# Side-chain replacements in a minibinder against a nuclear transport factor 2 family protein

The target was a nuclear transport factor 2 family protein from the Terrabacteria group.

Target sequence: MTTEQAMKAALQHYIDGFNAGDAEAILSLFAEHATLEDPVGGPVREGRQAISEFCQRATASGAKLTLVAPITGSHSNAAAMAFIADTVRNGKRVNIQAIDVMTFDDSGKIASMRAYWGPEDLKIL

Starting binder sequence: SFNDPVSTVSDSYLKRNVRLALRVSGLAGASEETVDRLVARARKELATVKIADLEDAVFDLIERVFN

Here is the predicted structure of the unmutated complex.
Amino acid sequence: MTTEQAMKAALQHYIDGFNAGDAEAILSLFAEHATLEDPVGGPVREGRQAISEFCQRATASGAKLTLVAPITGSHSNAAAMAFIADTVRNGKRVNIQAIDVMTFDDSGKIASMRAYWGPEDLKIL
Amino acid sequence: SFNDPVSTVSDSYLKRNVRLALRVSGLAGASEETVDRLVARARKELATVKIADLEDAVFDLIERVFN
């Protein structure tokens, strides 16, 4: 069973990994058969190969993530965070307001991640 | 999977990709008729494109239509 403190630390490590451009650090947070849905409504990535491709692509873009509120726990093996991602899309600097919701397995690895954002949450800078 | 063709994505997801690309391209004011026309073109022209490449393919489509 993972703790609320361990889940919050994992989400902080996710942010830190993105901000350091460290795809392997981010990937290491995920369980072997984890799922990743970013954005919610798009295709789901399953397993380490697919999640590794996400991590490499996202960090190569130079995305910088800034929390807009403290990381939030739950009454289950789940935690969530609200943040702004500063990145580049089609040669334009943008920020995207997003909410990530993670669930965790008993070892404290991310079992699933769902990222909520839509086109109206993107601003050109 | 992201290696699957764009023809398998939902209308909602495809339309959201069109709206995203219009916004990034400075065309967020496009009419709903224009959005629907672009979605129809994307269905026709991008059907075999891999989902992993959808976002870039929609940007290219908009470039072709508006430039």
């Amino acid at each position: 069973m993972t703790t609320e403190q361990a889940m919050k630390a994992a989400l902080q490590h996710y942010i830190d990994g993105f901000n350091a451009g460290d795809a392997e650090a981010i990937l290491s947070l995920f369980a072997e058969h984890a799922t990743l849905e970013d954005p919610v409504g798009g295709p789901v990535r399953e397993g380490r190969q697919a999640i590794s491709e996400f991590c490499q692509r996202a960090t190569a873009s130079g995305a910088k993530l800034t929390l807009v509120a403290p990381i939030t726990g739950s009454h289950s093996n789940a935690a969530a965070m609200a943040f702004i991602a500063d990145t580049v899309r089609n040669g334009k600097r943008v920020n995207i307001q997003a909410i990530d919701v993670m669930t965790f397995d008993d070892s404290g690895k991310i079992a699933s991640m769902r990222a909520y954002w839509g086109p109206e949450d993107l601003k050109i800078l | 999977s992201f290696n699957d063709p764009v023809s398998t994505v939902s209308d909602s997801y495809l339309k959201r990709n069109v709206r995203l690309a219009l916004r990034v391209s400075g065309l967020a004011g496009a009419s709903e008729e224009t959005v629907d026309r672009l979605v129809a073109r994307a269905r026709k022209e991008l059907a075999t494109v891999k989902i992993a490449d959808l976002e870039d393919a929609v940007f290219d489509l908009i470039e072709r239509v508006f430039n």

All structures and outcomes were computed rather than measured, each effect being judged by comparing the scores of predicted interfaces.

## 1. Asp56→Thr

The first candidate carried Asp56→Thr in the binder's third helix, and its predicted affinity was essentially unchanged. Neither residue made a persistent contact with the target, which probably explains why removing the negative charge mattered so little. The starting design remained the incumbent.

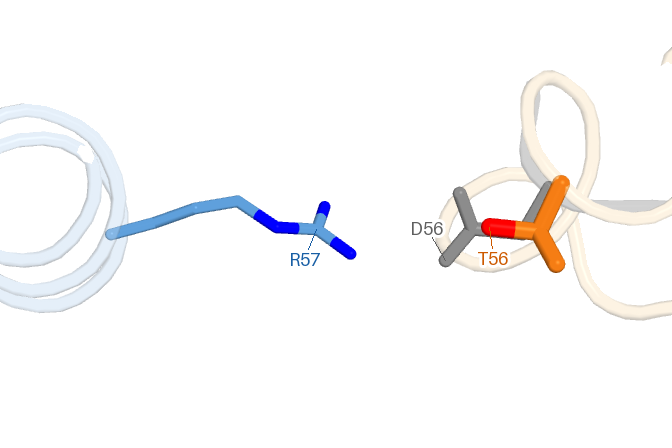
Asp56→Thr near target Arg57, with the old side chain in gray, the new one in orange and the target's residues in blue. These views use one predicted model apiece and draw its polar contacts as dashes; the description keeps to bonds found in a majority of the models.

## 2. Tyr13→Gln and Arg23→Tyr

Combining Tyr13→Gln and Arg23→Tyr in the first helix made the binder far less likely to bind, by the model. Tyr13 had rested against the target loop at Pro39, Gly42 and Pro43, while Arg23 had hydrogen-bonded to the backbone of target Pro119 and Leu122. The candidate could not be placed reliably, so the cost of losing the ring could not be separated from that of losing the arginine.

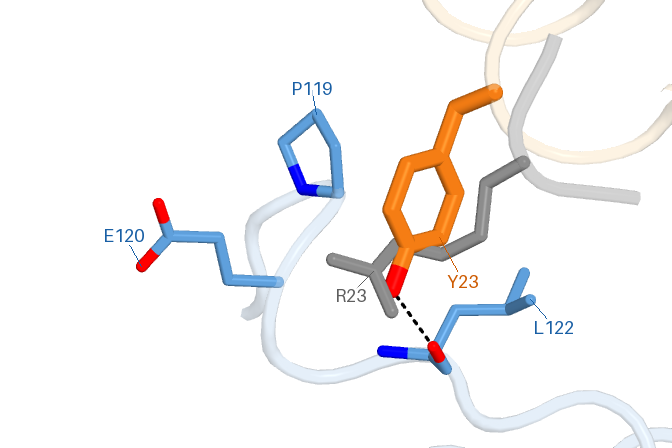
Arg23→Tyr with target Pro119, Glu120 and Leu122.

## 3. Val24→Tyr

Val24→Tyr, also in the first helix, was inferior by the score. The valine had nestled among target Arg89, Lys92 and Leu122, with its backbone hydrogen-bonded to Lys92. A large ring may have fitted poorly there, although the predicted arrangement was too uncertain to show this.

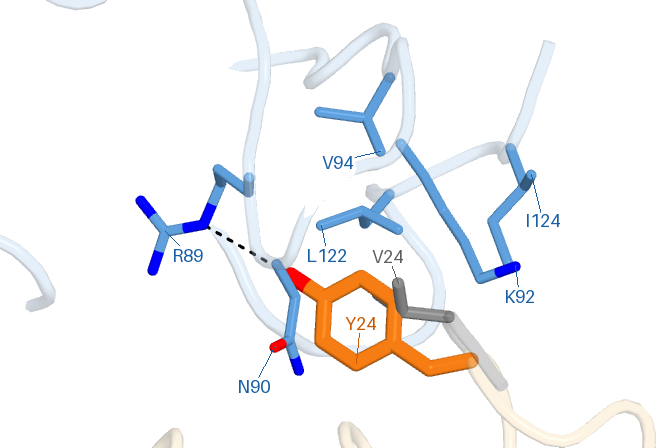
Val24→Tyr with target Arg89, Asn90, Lys92, Val94, Leu122 and Ile124.

## 4. Ser25→Leu and Ile51→Tyr

Pairing Ser25→Leu in the first helix with Ile51→Tyr in the third lowered predicted affinity. Ser25 had only grazed target Asn90 and Lys92, whereas Ile51 had made a nonpolar contact with target Pro43. Both replacements added bulk, but no dependable complex emerged to reveal whether either caused crowding.

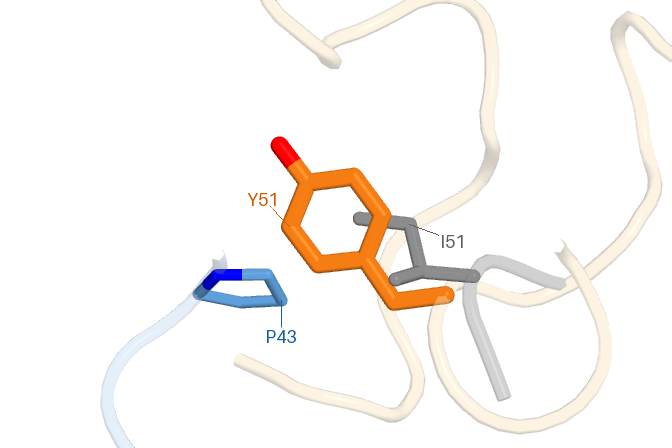
Ile51→Tyr beside target Pro43.

## 5. Arg16→Phe

With Arg16→Phe in the first helix, the candidate was more likely to bind, by the model, and became the incumbent. The arginine had touched only Pro119 of the target, but the phenylalanine also reached Pro39, Trp117 and Gly118. This largely nonpolar surface probably suited a flat ring better than a flexible, charged chain. Nearby, binder Arg23 gained contact with target Glu120, and binder Leu20 lost contact with Pro119.

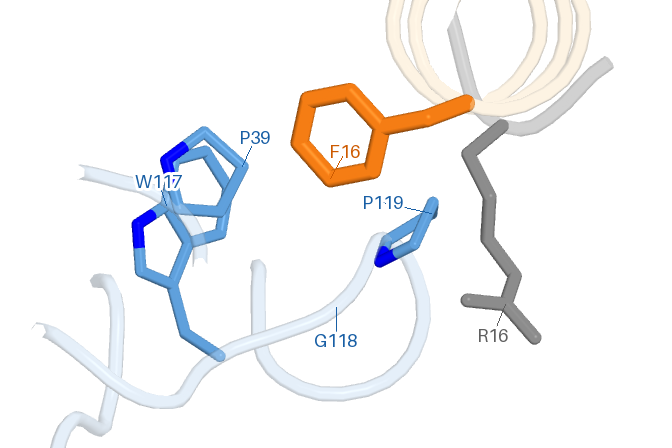
Arg16→Phe with target Pro39, Trp117, Gly118 and Pro119.

## 6. Phe2→Gln and Leu20→Trp

The candidate bearing Phe2→Gln in the N-terminal loop and Leu20→Trp in the first helix was markedly inferior by the score. Gln2 kept contact with target Arg45 and formed a backbone hydrogen bond with Val44, but lost Pro43. Leu20 had lain against target Trp117 and Leu122; the tryptophan instead met Arg89, Asn90, Lys92, Val94 and Ile124, hydrogen-bonding to Asn90. The binder shifted, drawing its Phe16 away from target Pro39 and Gly118. The new contacts apparently did not compensate for this displacement, which either replacement could have driven.

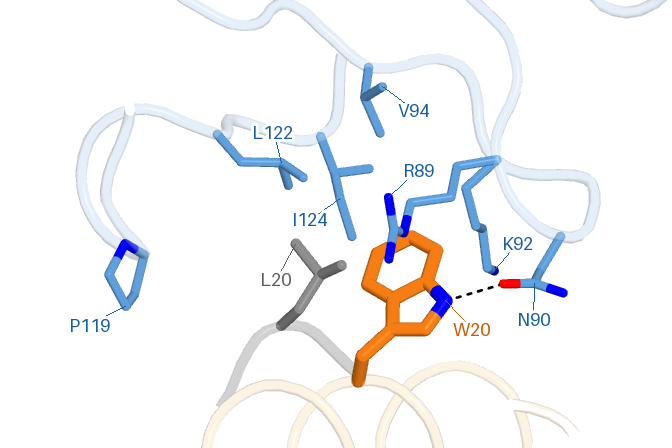
Leu20→Trp with target Arg89, Asn90, Lys92, Val94, Pro119, Leu122 and Ile124.

## 7. Arg23→Asp and Glu55→Asp

Predicted affinity fell sharply with Arg23→Asp in the first helix and Glu55→Asp in the third. Arg23 had donated hydrogen bonds to the target backbone beside Glu120, and Glu55 had formed a salt bridge with target Arg89. An aspartate side chain cannot normally donate such bonds, and at position 55 it may have been too short to reach its partner. Both explanations remained conjectural, since the model found no convincing placement.

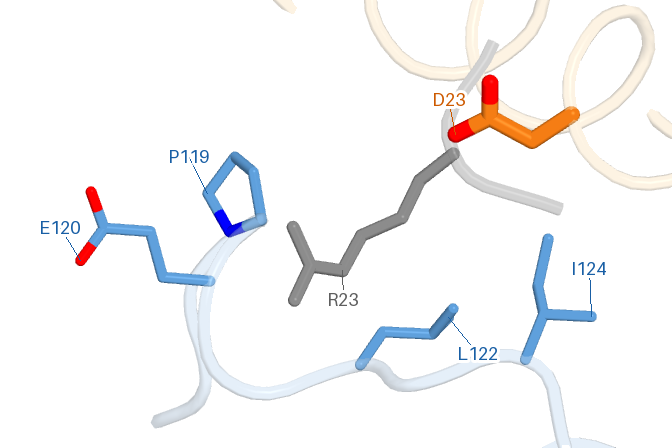
Arg23→Asp with target Pro119, Glu120, Leu122 and Ile124.

## 8. Phe2→Tyr and Ala52→Trp

Phe2→Tyr in the N-terminal loop, together with Ala52→Trp in the third helix, proved superior by the score, and both were carried forward. Tyr2 preserved the ring's contacts with target Pro43 and Arg45 and added a hydrogen bond to Arg45. Ala52 had offered only a backbone hydrogen bond to target Arg57, whereas the tryptophan lay against Glu53 and Arg57, whose long side chains can support a broad ring. Either addition could have produced the gain.

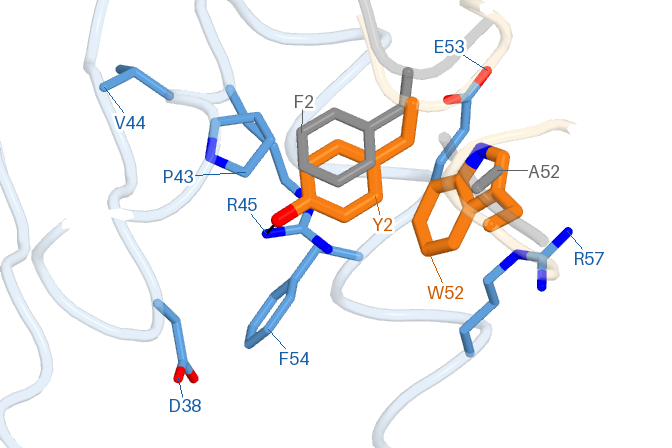
Phe2→Tyr and Ala52→Trp with target Asp38, Pro43, Val44, Arg45, Glu53, Phe54 and Arg57.

## 9. Val24→Tyr

Introduced into the new incumbent, Val24→Tyr made the design less likely to bind, by the model. The tyrosine touched target Asn90, Lys92, Leu122 and Ile124, but gave up the valine's contact with Arg89 and its backbone hydrogen bond to Lys92. Binder Arg23 also lost its hydrogen bond to target Leu122, and binder Glu55 no longer lay closely against Arg89. The ring thus seemed to extend its own reach at the expense of the surrounding fit.

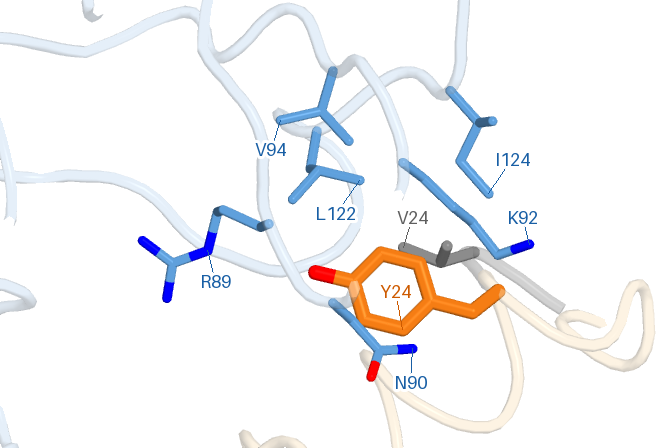
Val24→Tyr among target Arg89, Asn90, Lys92, Val94, Leu122 and Ile124.

## 10. Arg23→His

Arg23→His gave a much lower predicted affinity. The histidine retained the hydrogen bonds to the backbone of target Pro119 and Leu122, but lost contact with Glu120. Neighboring binder Val24 lost its contacts with target Arg89 and Leu122 and its hydrogen bond to Lys92, although binder Asp56 gained a bond to target Asn90. The backbone bonds at position 23 were evidently insufficient; arginine's length or charge may have helped to seat this part of the helix.

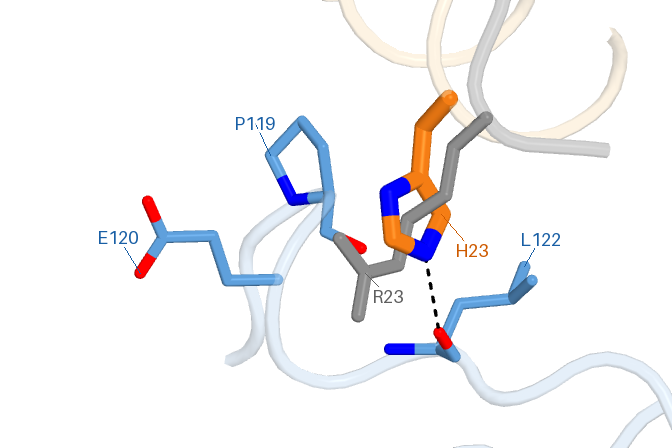
Arg23→His with target Pro119, Glu120 and Leu122.

## 11. Ser10→Gln and Glu55→Asn

Ser10→Gln in the N-terminal loop and Glu55→Asn in the third helix left the candidate far inferior by the score, with no trustworthy binding geometry. Ser10 had merely brushed target Gly41, while Glu55 had paired with target Arg89. Neutral asparagine cannot form that salt bridge, a plausible cause, though the larger residue at position 10 may have contributed.

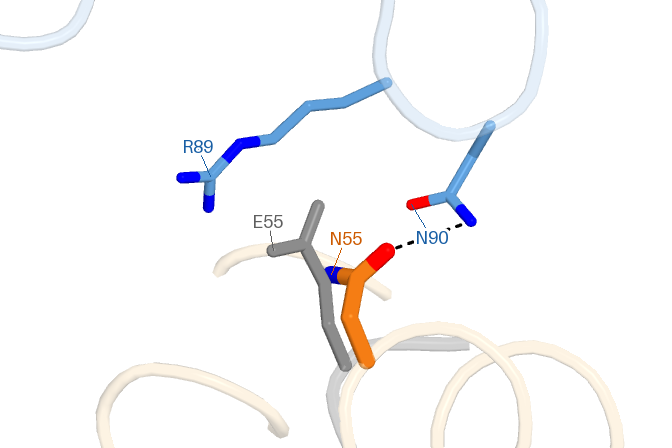
Glu55→Asn with target Arg89 and Asn90.

## 12. Leu20→Val and Phe59→Tyr

Predicted affinity rose with Leu20→Val in the first helix and Phe59→Tyr in the third, and this candidate became the incumbent. The valine stayed against target Trp117 and exchanged Leu122 for Pro119, while Tyr59 met target Asn90 as the phenylalanine had. Binder Arg23 lost its contact with target Glu120 and its hydrogen bond to Leu122. A compact side chain may have fitted better beside Pro119, and a hydroxyl may have suited the polar loop at Asn90, but the contacts did not clearly account for the gain.

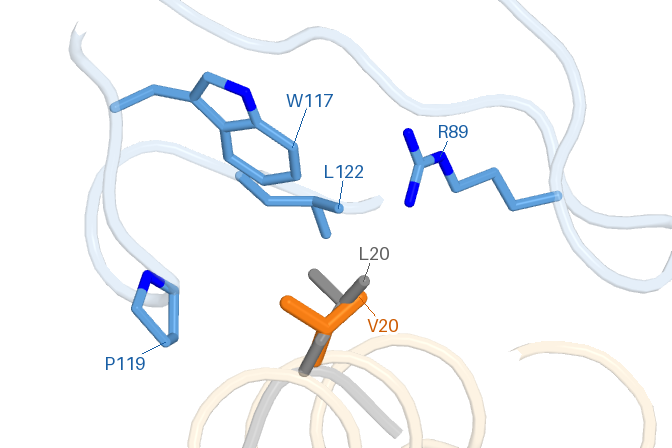
Leu20→Val with target Arg89, Trp117, Pro119 and Leu122.

## 13. Phe16→Gln and Glu55→Arg

By the model, Phe16→Gln with Glu55→Arg was much less likely to bind. Gln16 kept only target Pro119 from the patch that the ring had covered. Arg55 lost the salt bridge to target Arg89, which it would be expected to repel, and hydrogen-bonded to the backbone of Pro119 instead. The binder moved, and its Tyr2 lost the hydrogen bond to target Arg45. Both replacements removed complementary chemistry, so neither could be singled out.

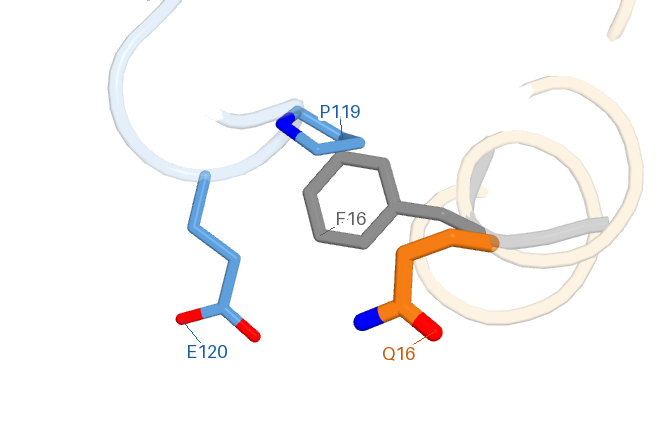
Phe16→Gln with target Pro119 and Glu120, the old binder being laid onto the new pose.

## 14. Arg23→Thr

The Arg23→Thr candidate was inferior by the score. Threonine touched target Leu122 but lost both the contact and the hydrogen bond with Pro119. Binder Val24 also parted from Leu122, and binder Glu55 fitted less closely against target Arg89. As with histidine, a shorter residue here appeared to loosen neighboring contacts, and a new hydrogen bond from binder Asp56 to target Asn90 did not offset this.

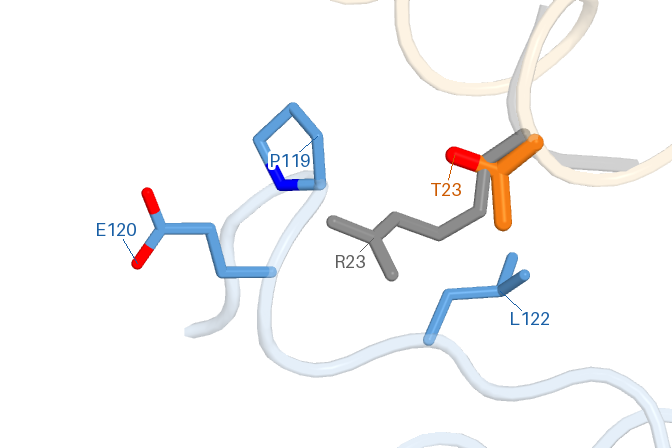
Arg23→Thr with target Pro119, Glu120 and Leu122.

## 15. Asp53→Glu

Asp53→Glu, in the binder's third helix, left the design about as likely to bind, by the model. The replacement conserved the charge, and neither side chain engaged the target consistently. The incumbent was retained.

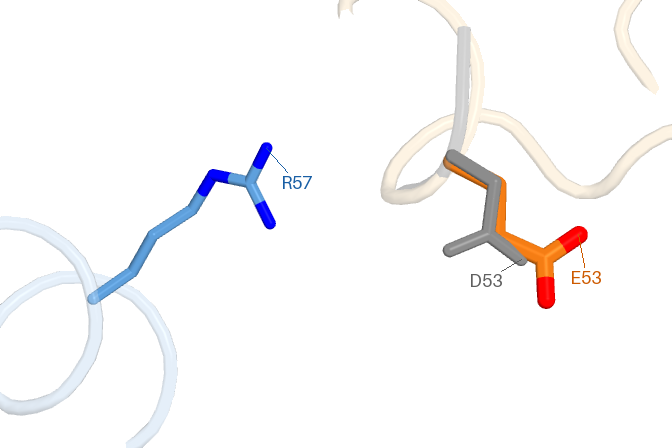
Binder Asp53→Glu near target Arg57.

## 16. Tyr59→Leu

After Tyr59→Leu, predicted affinity was lower. Leucine still touched target Asn90, while the contacts of binder Arg23 and Val24 rearranged modestly around target Asn90, Lys92 and Leu122. The tyrosine's flat ring or its hydroxyl may have suited the polar Asn90 better than an aliphatic side chain, though the contacts offered no clear explanation.

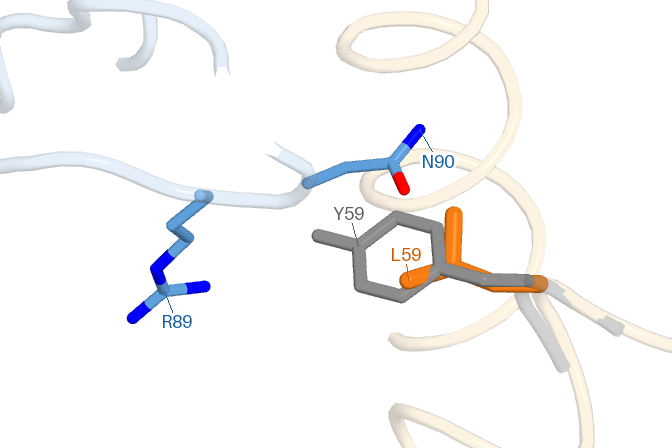
Tyr59→Leu with target Arg89 and Asn90.

## 17. Val9→Phe

Val9→Phe, in the N-terminal loop, was greatly inferior by the score. The valine had lightly touched target Pro43, and the phenylalanine made no lasting target contact. Binder Arg23 exchanged side-chain contact with target Leu122 for a hydrogen bond to its backbone. These small differences did not explain so large a loss; the ring may have disturbed the binder's own loop.

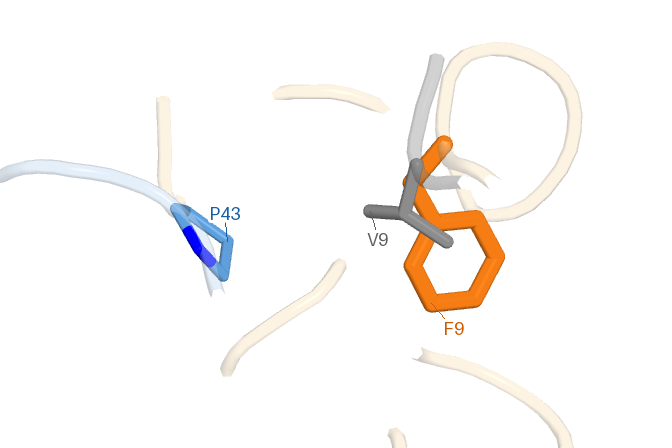
Val9→Phe near target Pro43.

## 18. Val20→Thr and Tyr59→Phe

Val20→Thr combined with Tyr59→Phe was less likely to bind, by the model. Threonine resembles valine in shape but is more polar, and it only skimmed target Trp117 and Pro119, where the valine had sat closely. Phe59 maintained contact with target Asn90. Weaker nonpolar contact at position 20 was a plausible cause, but the missing hydroxyl at position 59 could also have mattered.

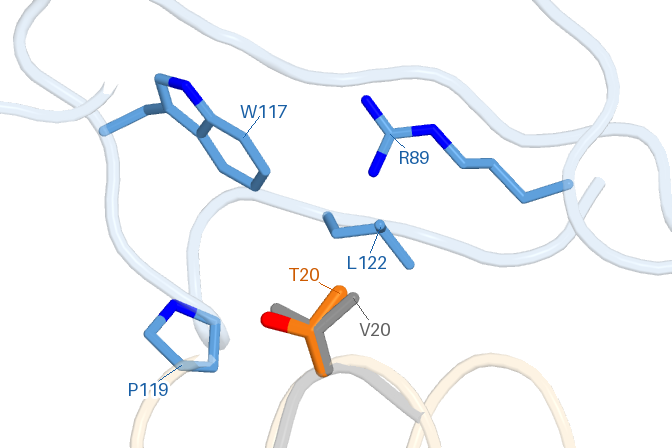
Val20→Thr with target Arg89, Trp117, Pro119 and Leu122.

## 19. Val24→Ala and Ile51→Arg

Together, Val24→Ala and Ile51→Arg lowered predicted affinity substantially. Ala24 kept the backbone hydrogen bond to target Lys92 but lost the side-chain contacts with Arg89, Lys92 and Leu122. Arg51 scarcely reached target Pro43, against which the isoleucine had rested. The loss of nonpolar contact at these separate sites probably explained the result, although their shares were unresolved.

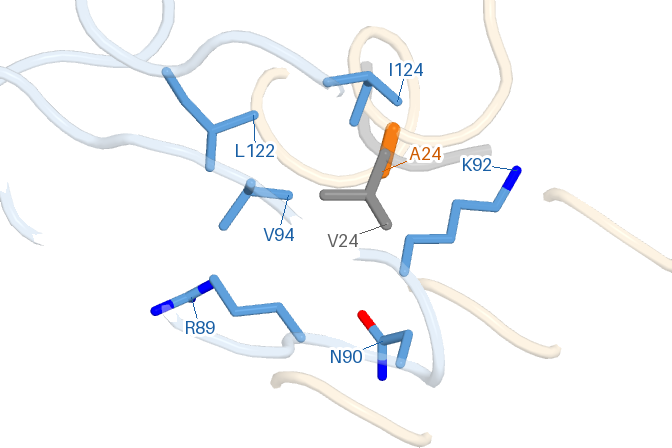
Val24→Ala with target Arg89, Asn90, Lys92, Val94, Leu122 and Ile124.

## The preferred design and the target's requirements

The best design was candidate 12, which carried Phe2→Tyr, Arg16→Phe, Leu20→Val, Ala52→Trp and Phe59→Tyr. It was far superior to the starting design by the score, and its interface was predicted with confidence.

Final binder sequence: SYNDPVSTVSDSYLKFNVRVALRVSGLAGASEETVDRLVARARKELATVKIWDLEDAVYDLIERVFN

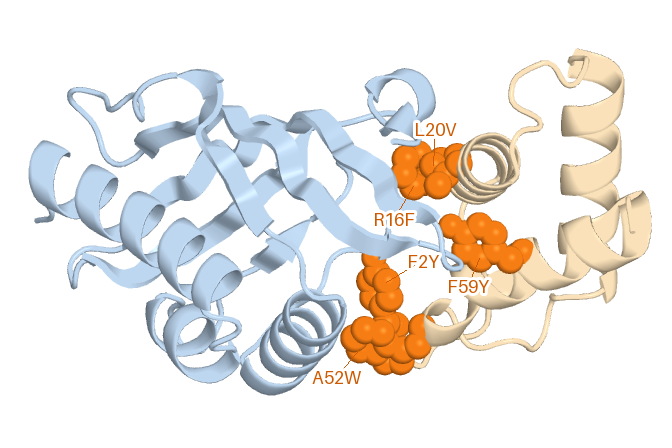
The whole final complex, with the target in pale blue, the binder in pale orange and the side chains that differ from the start as orange spheres.

The predictions favored nonpolar coverage of the target's proline-containing surfaces. The clearest case was phenylalanine at binder position 16, spanning target Pro39 and Trp117 to Pro119, with compact Val20 beside it. Binder Tyr2, Tyr13 and Ile51 gathered around target Pro43, and Trp52 lay against target Glu53 and Arg57, although these residues were tested only in paired replacements.

Elsewhere, the predictions favored arginine at binder position 23 to reach the backbone of target Pro119, valine at 24 to fit among target Arg89, Lys92 and Leu122, glutamate at 55 to pair with Arg89, and tyrosine at 59 against target Asn90. Conservative or modest changes at binder positions 53 and 56 made little difference.

The model disfavored large rings at binder positions 9 and 24, shorter side chains at 23 and leucine at 59. On the weaker evidence of paired replacements, it also disfavored tryptophan at 20, alanine at 24, polar residues at 16, 20 and 51, and shortening, neutralizing or reversing the charge of the glutamate at 55.